# Antibody recognition of a mixed polar and apolar surface on a GIY-YIG nuclease

A surface that mixes apolar side chains with charged and polar groups poses a double problem: a binder must cover the former while compensating the latter for the water they lose. The site considered here, on a GIY-YIG nuclease family protein from Neobacillus, spreads both kinds of chemistry across helices, strands and loops.

Target sequence, possibly a single domain of the protein: MSNSFGNIDNIPSRDLPKKPGVYLLHDKKTGWIYVGGTKNIRSRISVHRSLLHRKKHTNNQLQKAYDKGELFVYVLVVLPSTETKTRIEEIEGYFIKAIPTLFAIDSINLRCND

Starting antibody Fv: VH: QVQLQQSGAELMKPGASVKISCKATGYNFKSSTMAWVKQRPGHGLEWIGEITIAINLLNYNEKFKGKATFTADTSSNTAYMQLSSLTSEDSAVYYCARQPLLYTYFDYWGQGTTLTVSS VL: DIQMTQTTSSLSASLGDRVTISCRASQDVGSSLNWYQQKPDGTVKLLIYYTSNLQSGVPSRFSGSGSGTDYSLTISNLEQEDIATYFCQQYFDYASTFGGGTKLEIK

Backbone model:
């Protein structure tokens, strides 16, 4: 179950599921993609938005993308509530490796922290 | 022209297993997810689960865990669903459906496979 | 799981009529709601995705609307080819679920 949501500042929290999953943040200007896994997509995106808004995000590329207003949110998969953190990190890794196949994008630099 | 061609109707006895195929043509098989859907008269449509082809990620509706098993063969662009320990409750029409990645819909459906389970 | 309810299981209308099919979710589905048409021969196709977006190749007499828990599919200028069963689907939360269907017949 995947979805596209738009600019991270414009997404109402209620539009995001409270389930585990793997999400993608896309800097449309540079083509950079950040892939993350979480036990709660809604909470995790909210934390990203808060840190980026306060200019406290530890990922410099994401902070640059946010400051330019080009950071977009996608969900690659929604997972059942029973998924473990270890399994979610494994699935995240599978998605990172498969990004060129999934999107046919010429260059993708991916970095995941949870 | 995207097309999903399913295997033919099956008549099975209780306790058996069956494998339904879904051959995909007209698109990049690895770039999407294949969903499986059950339809019984009076029960509407039920999402059985999905397989994300490129990473072999299987996600099942809890209701169908232990009943359904998904596989895919990327050399033949074919997805499979196996149903085990068949009962009369498994008598239904089964569909495969393509879900393009990052979209919220099933844009192409197979023609359906009728399964009848009877003594 | 999110329950999807189509309270009208069967609907009769005349050619040229405007018909509206309702779908209610047990909780907010974030506009992640689709409509499908199933013809009598079992053929299924996507009509509307994400509440109101018309799929390519679908006639403009089909439209969708709604938000939160309440959604509708509208067919204007009903035609003979519109004889079908119509299903809503939420694709917001695991596991995805469908409405029970609304069978449309022409008088």
């Amino acid at each position: 179950m995947s979805n596209s949501f738009g600019n991270i500042d414009n997404i109402p929290s209620r539009d995001l599921p409270k389930k585990p999953g793997v999400y993608l943040l896309h800097d449309k200007k540079t083509g950079w993609i950040y892939v993350g896994g979480t036990k709660n997509i809604r909470s995790r995106i909210s934390v990203h938005r808060s840190l980026l808004h306060r200019k406290k995000h530890t990922n410099n590329q994401l902070q640059k993308a946010y400051d330019k207003g080009e950071l977009f949110v996608y969900v690659l998969v929604v997972l059942p509530s029973t998924e473990t953190k270890t399994r979610i990190e494994e699935i995240e890794g599978y998605f990172i490796k498969a990004i060129p196949t999934l999107f046919a994008i010429d260059s993708i630099n991916l970095r995941c922290n949870d | 022209q995207v097309q999903l061609q399913q295997s033919g109707a099956e008549l099975m006895k209780p306790g058996a297993s069956v494998k339904i195929s879904c051959k995909a043509t007209g698109y990049n098989f690895k770039s999407s997810t294949m969903a499986w859907v059950k339809q019984r008269p009076g029960h509407g449509l039920e999402w059985i689960g999905e397989i994300t082809i490129a990473i072999n990620l299987l996600n099942y509706n809890e209701k169908f865990k232990g009943k359904a098993t998904f596989t895919a063969d990327t050399s033949s662009n074919t997805a499979y669903m196996q149903l085990s320990s068949l009962t009369s409750e498994d008598s239904a029409v089964y569909y495969c459906a393509r879900q393009p990645l990052l979209y919220t819909y099933f844009d192409y459906w197979g023609q359906g496979t009728t399964l009848t389970v009877s003594s | 799981d999110i329950q999807m309810t189509q309270t009208t299981s069967s609907l009769s209308a005349s050619l040229g009529d405007r018909v509206t099919i309702s779908c209610r979710a047990s909780q907010d589905v974030g506009s992640s709601l689709n409509w499908y048409q199933q013809k009598p021969d079992g053929t299924v196709k996507l009509l509307i995705y994400y509440t109101s977006n018309l799929q390519s190749g679908v006639p403009s007499r089909f439209s969708g609307s709604g938000s939160g828990t309440d959604y509708s599919l509208t067919i204007s200028n009903l035609e003979q080819e519109d004889i079908a069963t119509y299903f809503c689907q939420q694709y917001f939360d695991y596991a995805s679920t469908f409405g029970g269907g609304t069978k449309l017949e022409i008088k």

Binder residues are labelled VH or VL and numbered sequentially along each chain. All structures and binding effects described here are computed rather than measured. Each variant is built on, and compared with, the best design so far, called the current lead.

## 1. VL Tyr94 to Phe

VL Tyr94, in CDR-L3, rests against target Met1, Val78, Leu79 and Pro80. The predicted effect of substituting Phe is essentially nil, and the starting design remains the current lead. Phe keeps the contacts with Val78 and Pro80, suggesting that the hydroxyl contributes little.

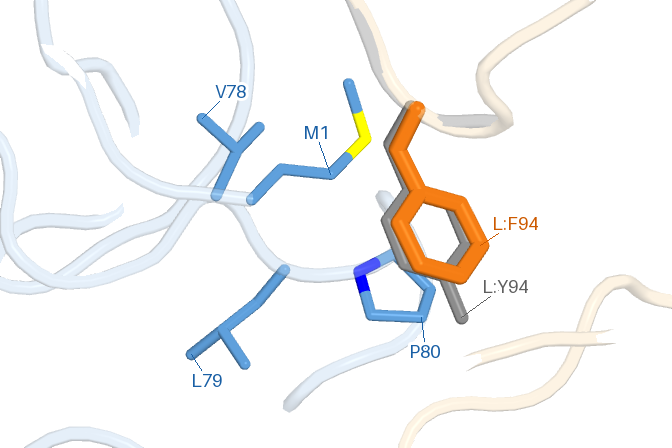
VL Tyr94 to Phe, with the old side chain in gray, the new in orange, and target Met1, Val78, Leu79 and Pro80 in blue. Only one of the repeated predictions is pictured each time, with dashes for its possible hydrogen bonds; the description keeps to bonds found in a majority of the models.

## 2. VL Ser31 to Lys and VL Thr51 to Ala

The binder receives Lys for VL Ser31 in CDR-L1 and Ala for VL Thr51 in CDR-L2, neither original residue having a lasting target contact. Predicted binding improves, and this variant becomes the current lead.

Lys31 grazes target Asp15, while Ala51 makes no persistent contact. Elsewhere, VH Tyr103 gains packing against target Met1 and Asn3, and VL Tyr50 against Phe5, although VL Asp28 loses its salt bridge to Arg14. Attraction between lysine and aspartate may help, but neither substitution can be credited separately.

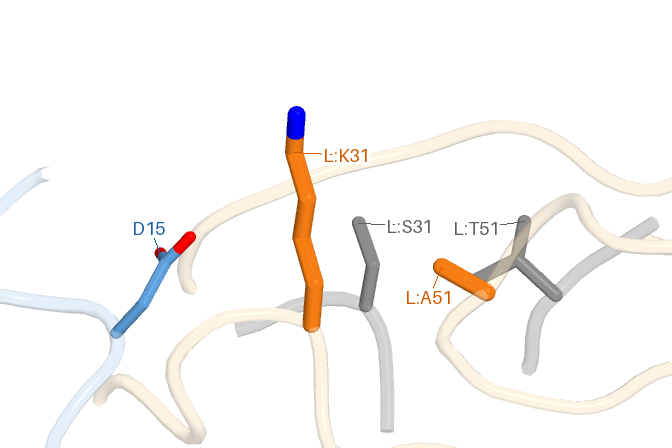
VL Ser31 to Lys and VL Thr51 to Ala, with target Asp15.

## 3. VL Lys31 to Tyr

VL Lys31 lies at the edge of contact with target Asp15. Once Tyr is introduced, the Fv is predicted to bind more weakly, so Lys stays. Tyr also only grazes Asp15. VL Tyr50 loses its contacts with target Phe5 and Asp15, although the VL Asp28 salt bridge returns and VH Leu101 meets target Leu102. The cost may reflect the loss of a positive charge near the aspartate.

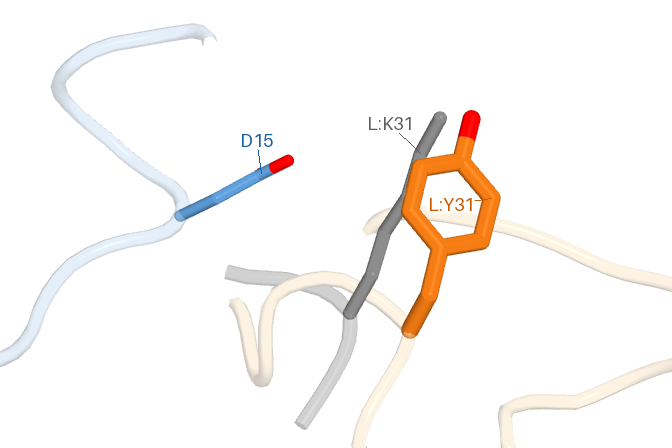
VL Lys31 to Tyr, with target Asp15.

## 4. VL Gly30 to Tyr

VL Gly30, in CDR-L1, makes only glancing contact with target Arg14 and Asp15. With Tyr here, modelled association is strongly disfavored relative to the current lead. The variant cannot be placed reliably on the target, so crowding by the large ring is only a conjecture.

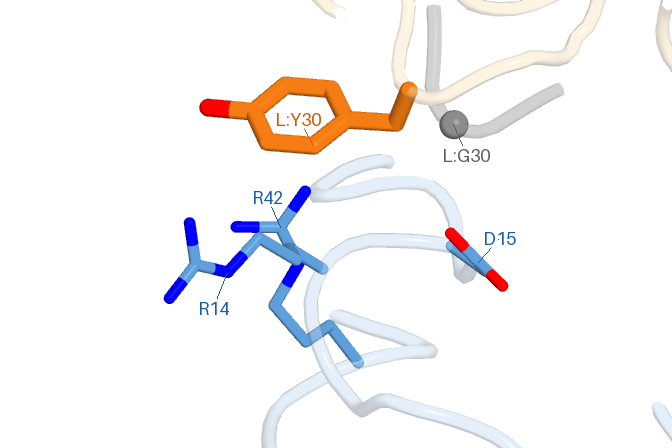
VL Gly30 to Tyr, with target Arg14, Asp15 and Arg42.

## 5. VL Tyr94 to Phe

In the current lead, VL Tyr94 covers target Val78, Leu79 and Pro80. When Phe is substituted in this background, computed affinity holds, and Tyr is retained. Phe covers the same residues, again suggesting that the ring suffices for this apolar patch.

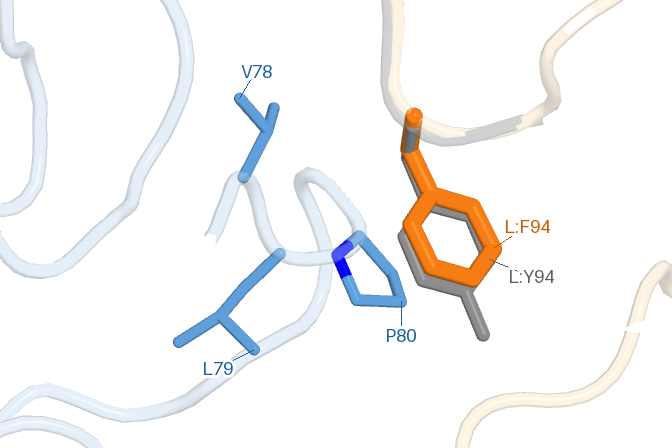
VL Tyr94 to Phe, with target Val78, Leu79 and Pro80.

## 6. VH Ile55 to Val and VH Tyr103 to Arg

VH Ile55, in CDR-H2, lies against target Tyr94 and Phe95, and VH Tyr103, in CDR-H3, against Met1 and Asn3. Given Val and Arg respectively, the Fv is expected to bind far worse, and the pair is discarded.

Val preserves the aromatic contacts. Arg103 makes a backbone hydrogen bond with target Ser2 but lacks the tyrosine's packing, and VL Tyr50 leaves target Phe5. Contacts gained elsewhere in VH apparently do not compensate. This variant alone cannot apportion the loss.

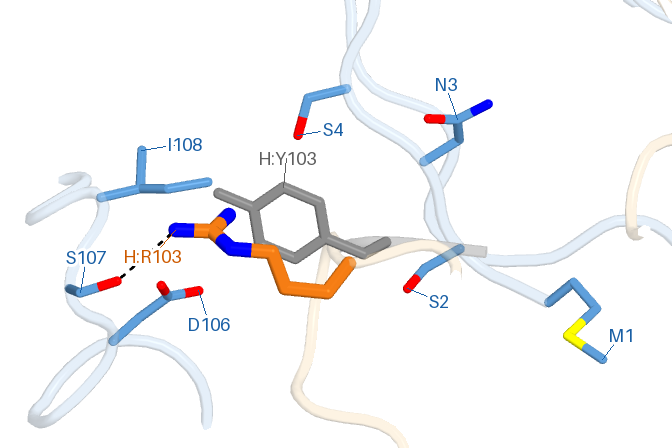
VH Tyr103 to Arg, with target Met1 through Ser4 and Asp106 through Ile108.

## 7. VH Thr104 to Arg

VH Thr104, in CDR-H3, scarcely reaches target Val75. The computed effect of Arg on binding is favorable, and the substitution joins the current lead. Arg lies against target Val78, while packing between VH Tyr103 and Met1, and between VL Asp93 and Lys19, is lost. Arginine's long aliphatic stem plausibly reaches apolar strand surface that threonine cannot.

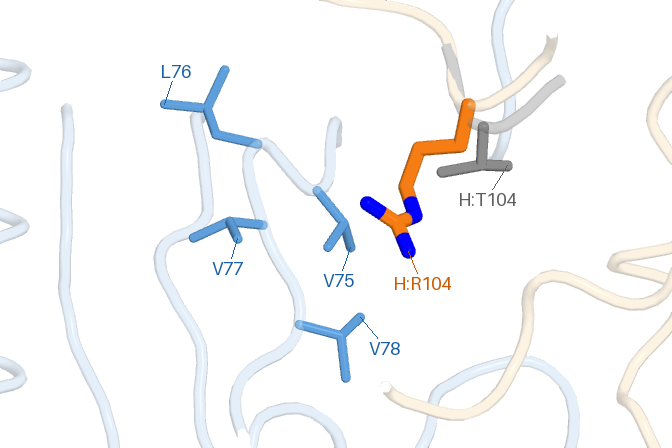
VH Thr104 to Arg, with target Val75, Leu76, Val77 and Val78.

## 8. VL Tyr49 to His

The framework residue VL Tyr49, which touches and hydrogen bonds to target Ser2, is changed to His. No net effect on binding is predicted, and the current lead stands. His keeps the hydrogen bond without the packing, and VH Tyr103 gains contact with target Tyr74. Either polar ring seems adequate here.

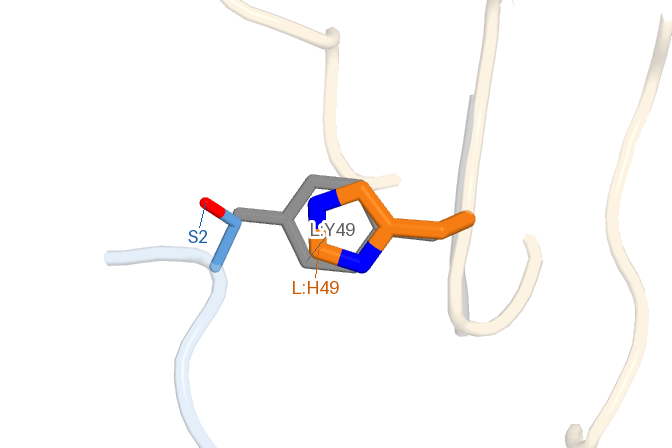
VL Tyr49 to His, with target Ser2.

## 9. VL Tyr50 to Phe

VL Tyr50, in CDR-L2, packs against target Phe5 and hydrogen bonds to Asp15. With Phe in its place, modelled binding is neither tighter nor weaker, so Tyr stays. The packing survives without the hydrogen bond, which therefore appears to be worth little, perhaps because water can replace it.

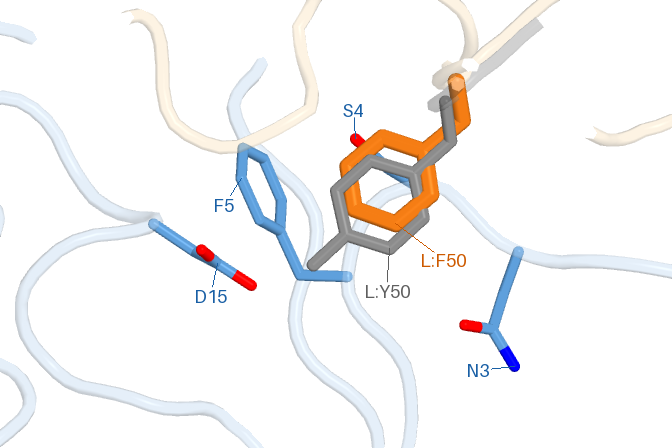
VL Tyr50 to Phe, with target Asn3, Ser4, Phe5 and Asp15.

## 10. VL Tyr50 to Arg

Arg now replaces the same tyrosine beside target Phe5 and Asp15. Predicted association is on par with the current lead, which is kept. Arg maintains contact with Phe5, hydrogen bonds to the target Ser4 backbone and forms a salt bridge with Asp15. The cost of desolvating and ordering a flexible charged side chain may cancel these gains.

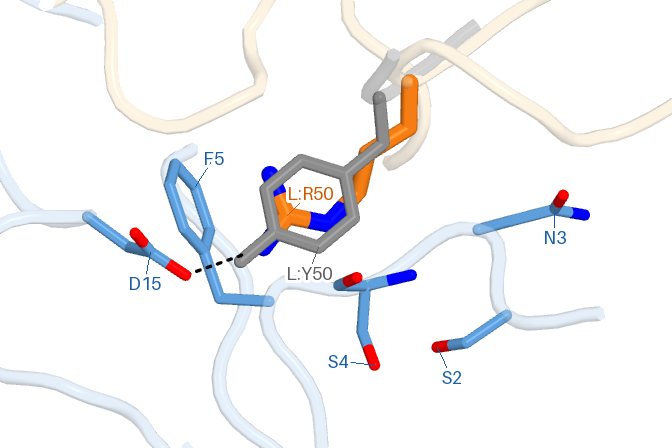
VL Tyr50 to Arg, with target Ser2 through Phe5 and Asp15.

## 11. VL Gly30 to His

His replaces VL Gly30, which lightly brushes target Arg14 and Asp15. As a result, computed affinity falls sharply, and Gly is retained. His packs against both residues and hydrogen bonds to the Arg14 backbone, so the contacts do not explain the loss. Accommodating a side chain may strain the loop.

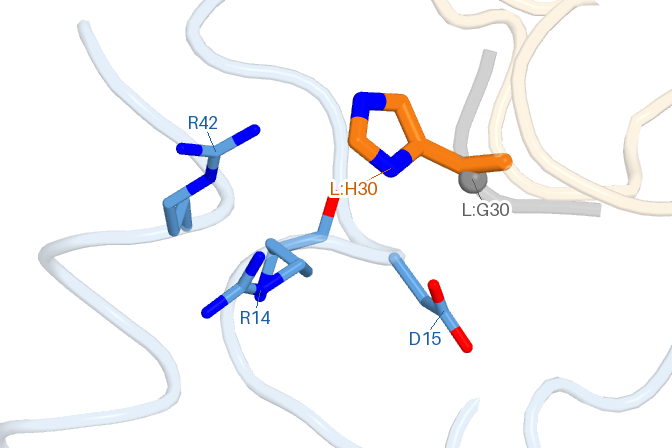
VL Gly30 to His, with target Arg14, Asp15 and Arg42.

## 12. VH Glu50 to Met

VH Glu50, in CDR-H2, makes marginal contact with target Val77 in the current lead. Given Met, the Fv is expected to bind much as before, and the substitution is not adopted. Met engages Val77 just as lightly, so its apolar character probably finds little use.

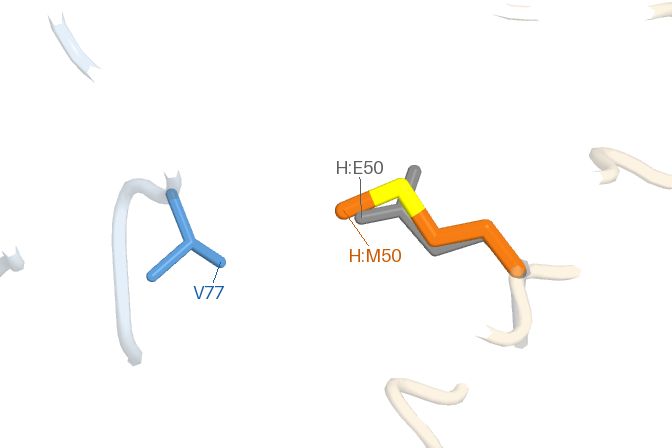
VH Glu50 to Met, with target Val77.

## 13. VH Tyr103 to Phe

VH Tyr103 hydrogen bonds to the backbone of target Ser2 and rests against Asn3. The predicted effect of Phe is neutral, leaving the current lead unchanged. Phe loses the hydrogen bond but lies along target Met1, Ser2 and Asn3, suggesting that this hydroxyl is also dispensable.

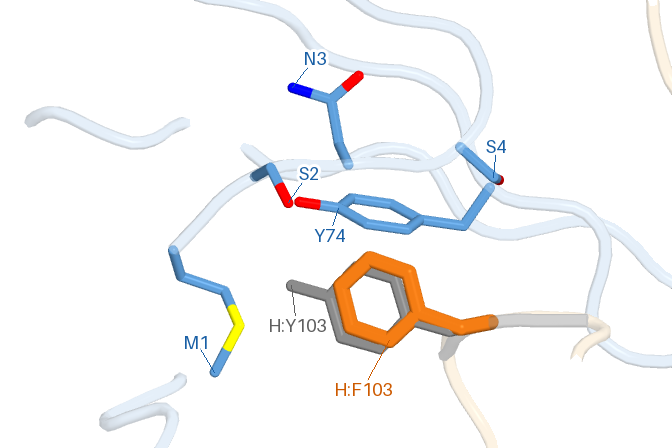
VH Tyr103 to Phe, with target Met1 through Ser4 and Tyr74.

## 14. VH Ala54 to Gly and VL Asp93 to Leu

VH Ala54, in CDR-H2, contacts target Leu102, and VL Asp93, in CDR-L3, forms a salt bridge with target Lys19. They are changed to Gly and Leu respectively. Predicted binding is severely impaired, and neither is carried forward.

Gly54 loses the leucine contact and only skims target Tyr94. Leu93 touches Lys19 but cannot pair with its charge, and VH Leu102 loses contact with target Tyr74. Lost packing, greater loop flexibility or the missing salt bridge could each contribute, and their effects cannot be separated.

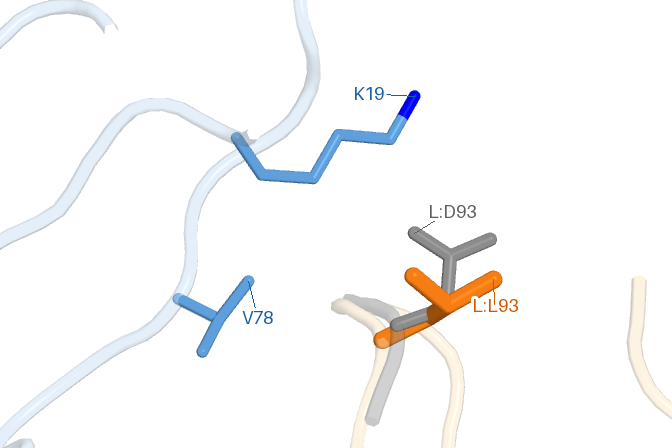
VL Asp93 to Leu, with target Lys19 and Val78.

## 15. VL Gly30 to Ala

Ala adds only a methyl group to VL Gly30, at the fringe of target Arg14 and Asp15. Once it is introduced, the Fv becomes a far weaker binder in the prediction, and Gly stays. Ala does pack against Asp15, but Tyr, His and Ala all incur large penalties. The position probably requires either glycine's backbone freedom or its lack of bulk.

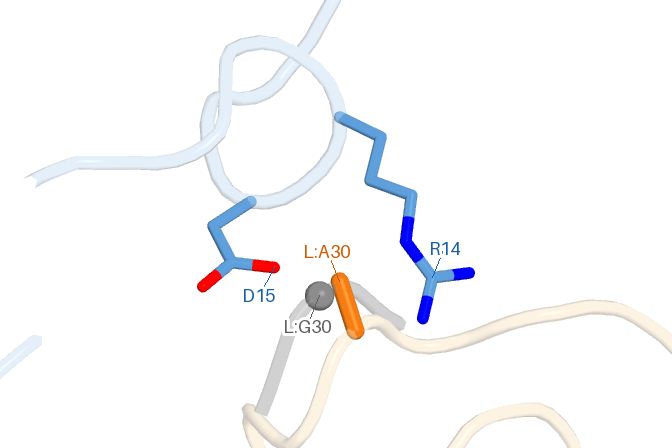
VL Gly30 to Ala, with target Arg14 and Asp15.

## 16. VL Tyr91 to Lys

VL Tyr91, in CDR-L3, has no persistent target contact in the current lead. For the variant carrying Lys, modelled association is favored, and it becomes the current lead.

Lys makes no lasting contact either. However, VH Tyr103 gains packing against target Tyr74, VH Arg104 meets Phe5, and VH Tyr105 hydrogen bonds to Asn3, while VL Tyr50 loses its bond to Asp15. The benefit is plausibly indirect, arising from a repositioned CDR-H3.

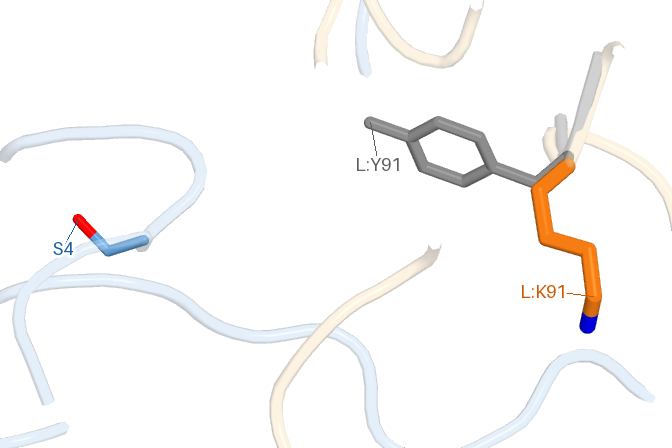
VL Tyr91 to Lys, with target Ser4.

## 17. VH Ile55 to Val

VH Ile55, against target Tyr94 and Phe95, is now shortened to Val on its own. Computed affinity holds, and Ile is retained. Val keeps both contacts, and VH Leu57 gains one with target Val77. This tolerance points to Arg103 as the likelier liability in variant 6, although the backgrounds differ.

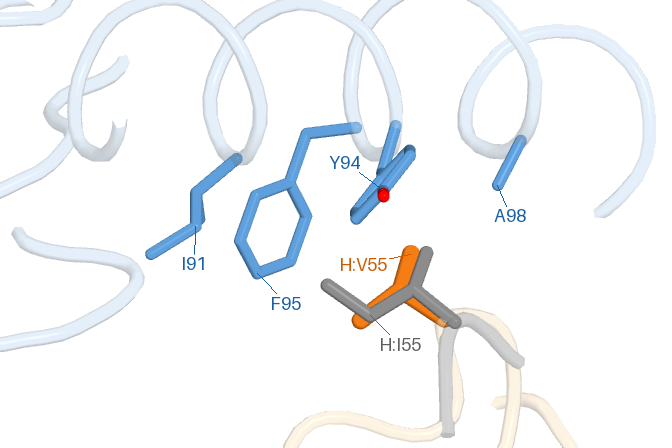
VH Ile55 to Val, with target Ile91, Tyr94, Phe95 and Ala98.

## 18. VH Tyr103 to Ser

VH Tyr103 now lies against target Asn3 and Tyr74. If given Ser, the Fv is expected to bind about equally well, and the current lead stands. Ser has no stable target contact, and VH Leu101 loses its packing with target Phe95. The ring thus appears dispensable, so any harm from Arg here more likely reflects its charge or shape than lost aromatic packing.

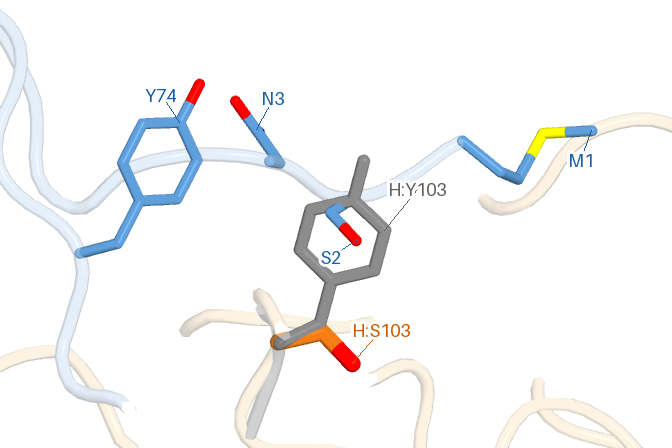
VH Tyr103 to Ser, with target Met1, Ser2, Asn3 and Tyr74.

## The resulting design and the preferences of the site

The best design is variant 16, which combines VL Ser31 to Lys, VL Thr51 to Ala, VH Thr104 to Arg and VL Tyr91 to Lys. It is predicted to bind far better than the starting Fv, and its interface is modelled with confidence.

Final sequence: VH: QVQLQQSGAELMKPGASVKISCKATGYNFKSSTMAWVKQRPGHGLEWIGEITIAINLLNYNEKFKGKATFTADTSSNTAYMQLSSLTSEDSAVYYCARQPLLYRYFDYWGQGTTLTVSS VL: DIQMTQTTSSLSASLGDRVTISCRASQDVGKSLNWYQQKPDGTVKLLIYYASNLQSGVPSRFSGSGSGTDYSLTISNLEQEDIATYFCQQKFDYASTFGGGTKLEIK

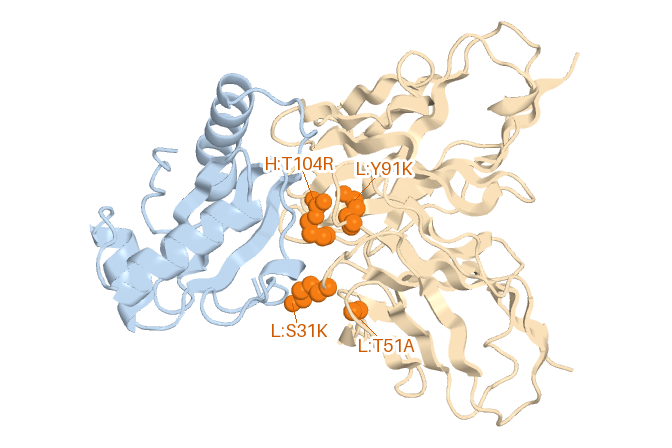
The final complex, with the target in pale blue, the binder in pale orange and the side chains that differ from the start as orange spheres.

In this model, apolar side chains carry much of the interface. VH Thr52, Ile55, Leu57, Leu101 and Leu102 cover target Tyr74, Ile91, Tyr94, Phe95 and Phe103. VL Phe92 rests on target Asp15 through Pro17, and VL Tyr94 on Val78 through Pro80. Of these binder positions only VH 55, which accepts Ile or Val, and VL 94, which accepts Tyr or Phe, are tested by substitution.

The predictions favor the long side chain of Arg at VH 104, which finally lies against target Phe5 and Val75, and Lys at VL 91, despite its lack of steady contact. They also favor Lys over Tyr at VL 31, where the lysine, introduced alongside VL Ala51, ultimately engages target Phe5 and Asp15. The hydroxyls at VL 50, VL 94 and VH 103 appear optional, and a salt bridge from VL 50 brings no computed gain.

The clearest predicted requirement is Gly at VL 30, where even a methyl group is costly. On the less direct evidence of paired substitutions, the predictions also favor avoiding Arg at VH 103 and keeping both VH Ala54 and the acidic VL Asp93 opposite target Lys19.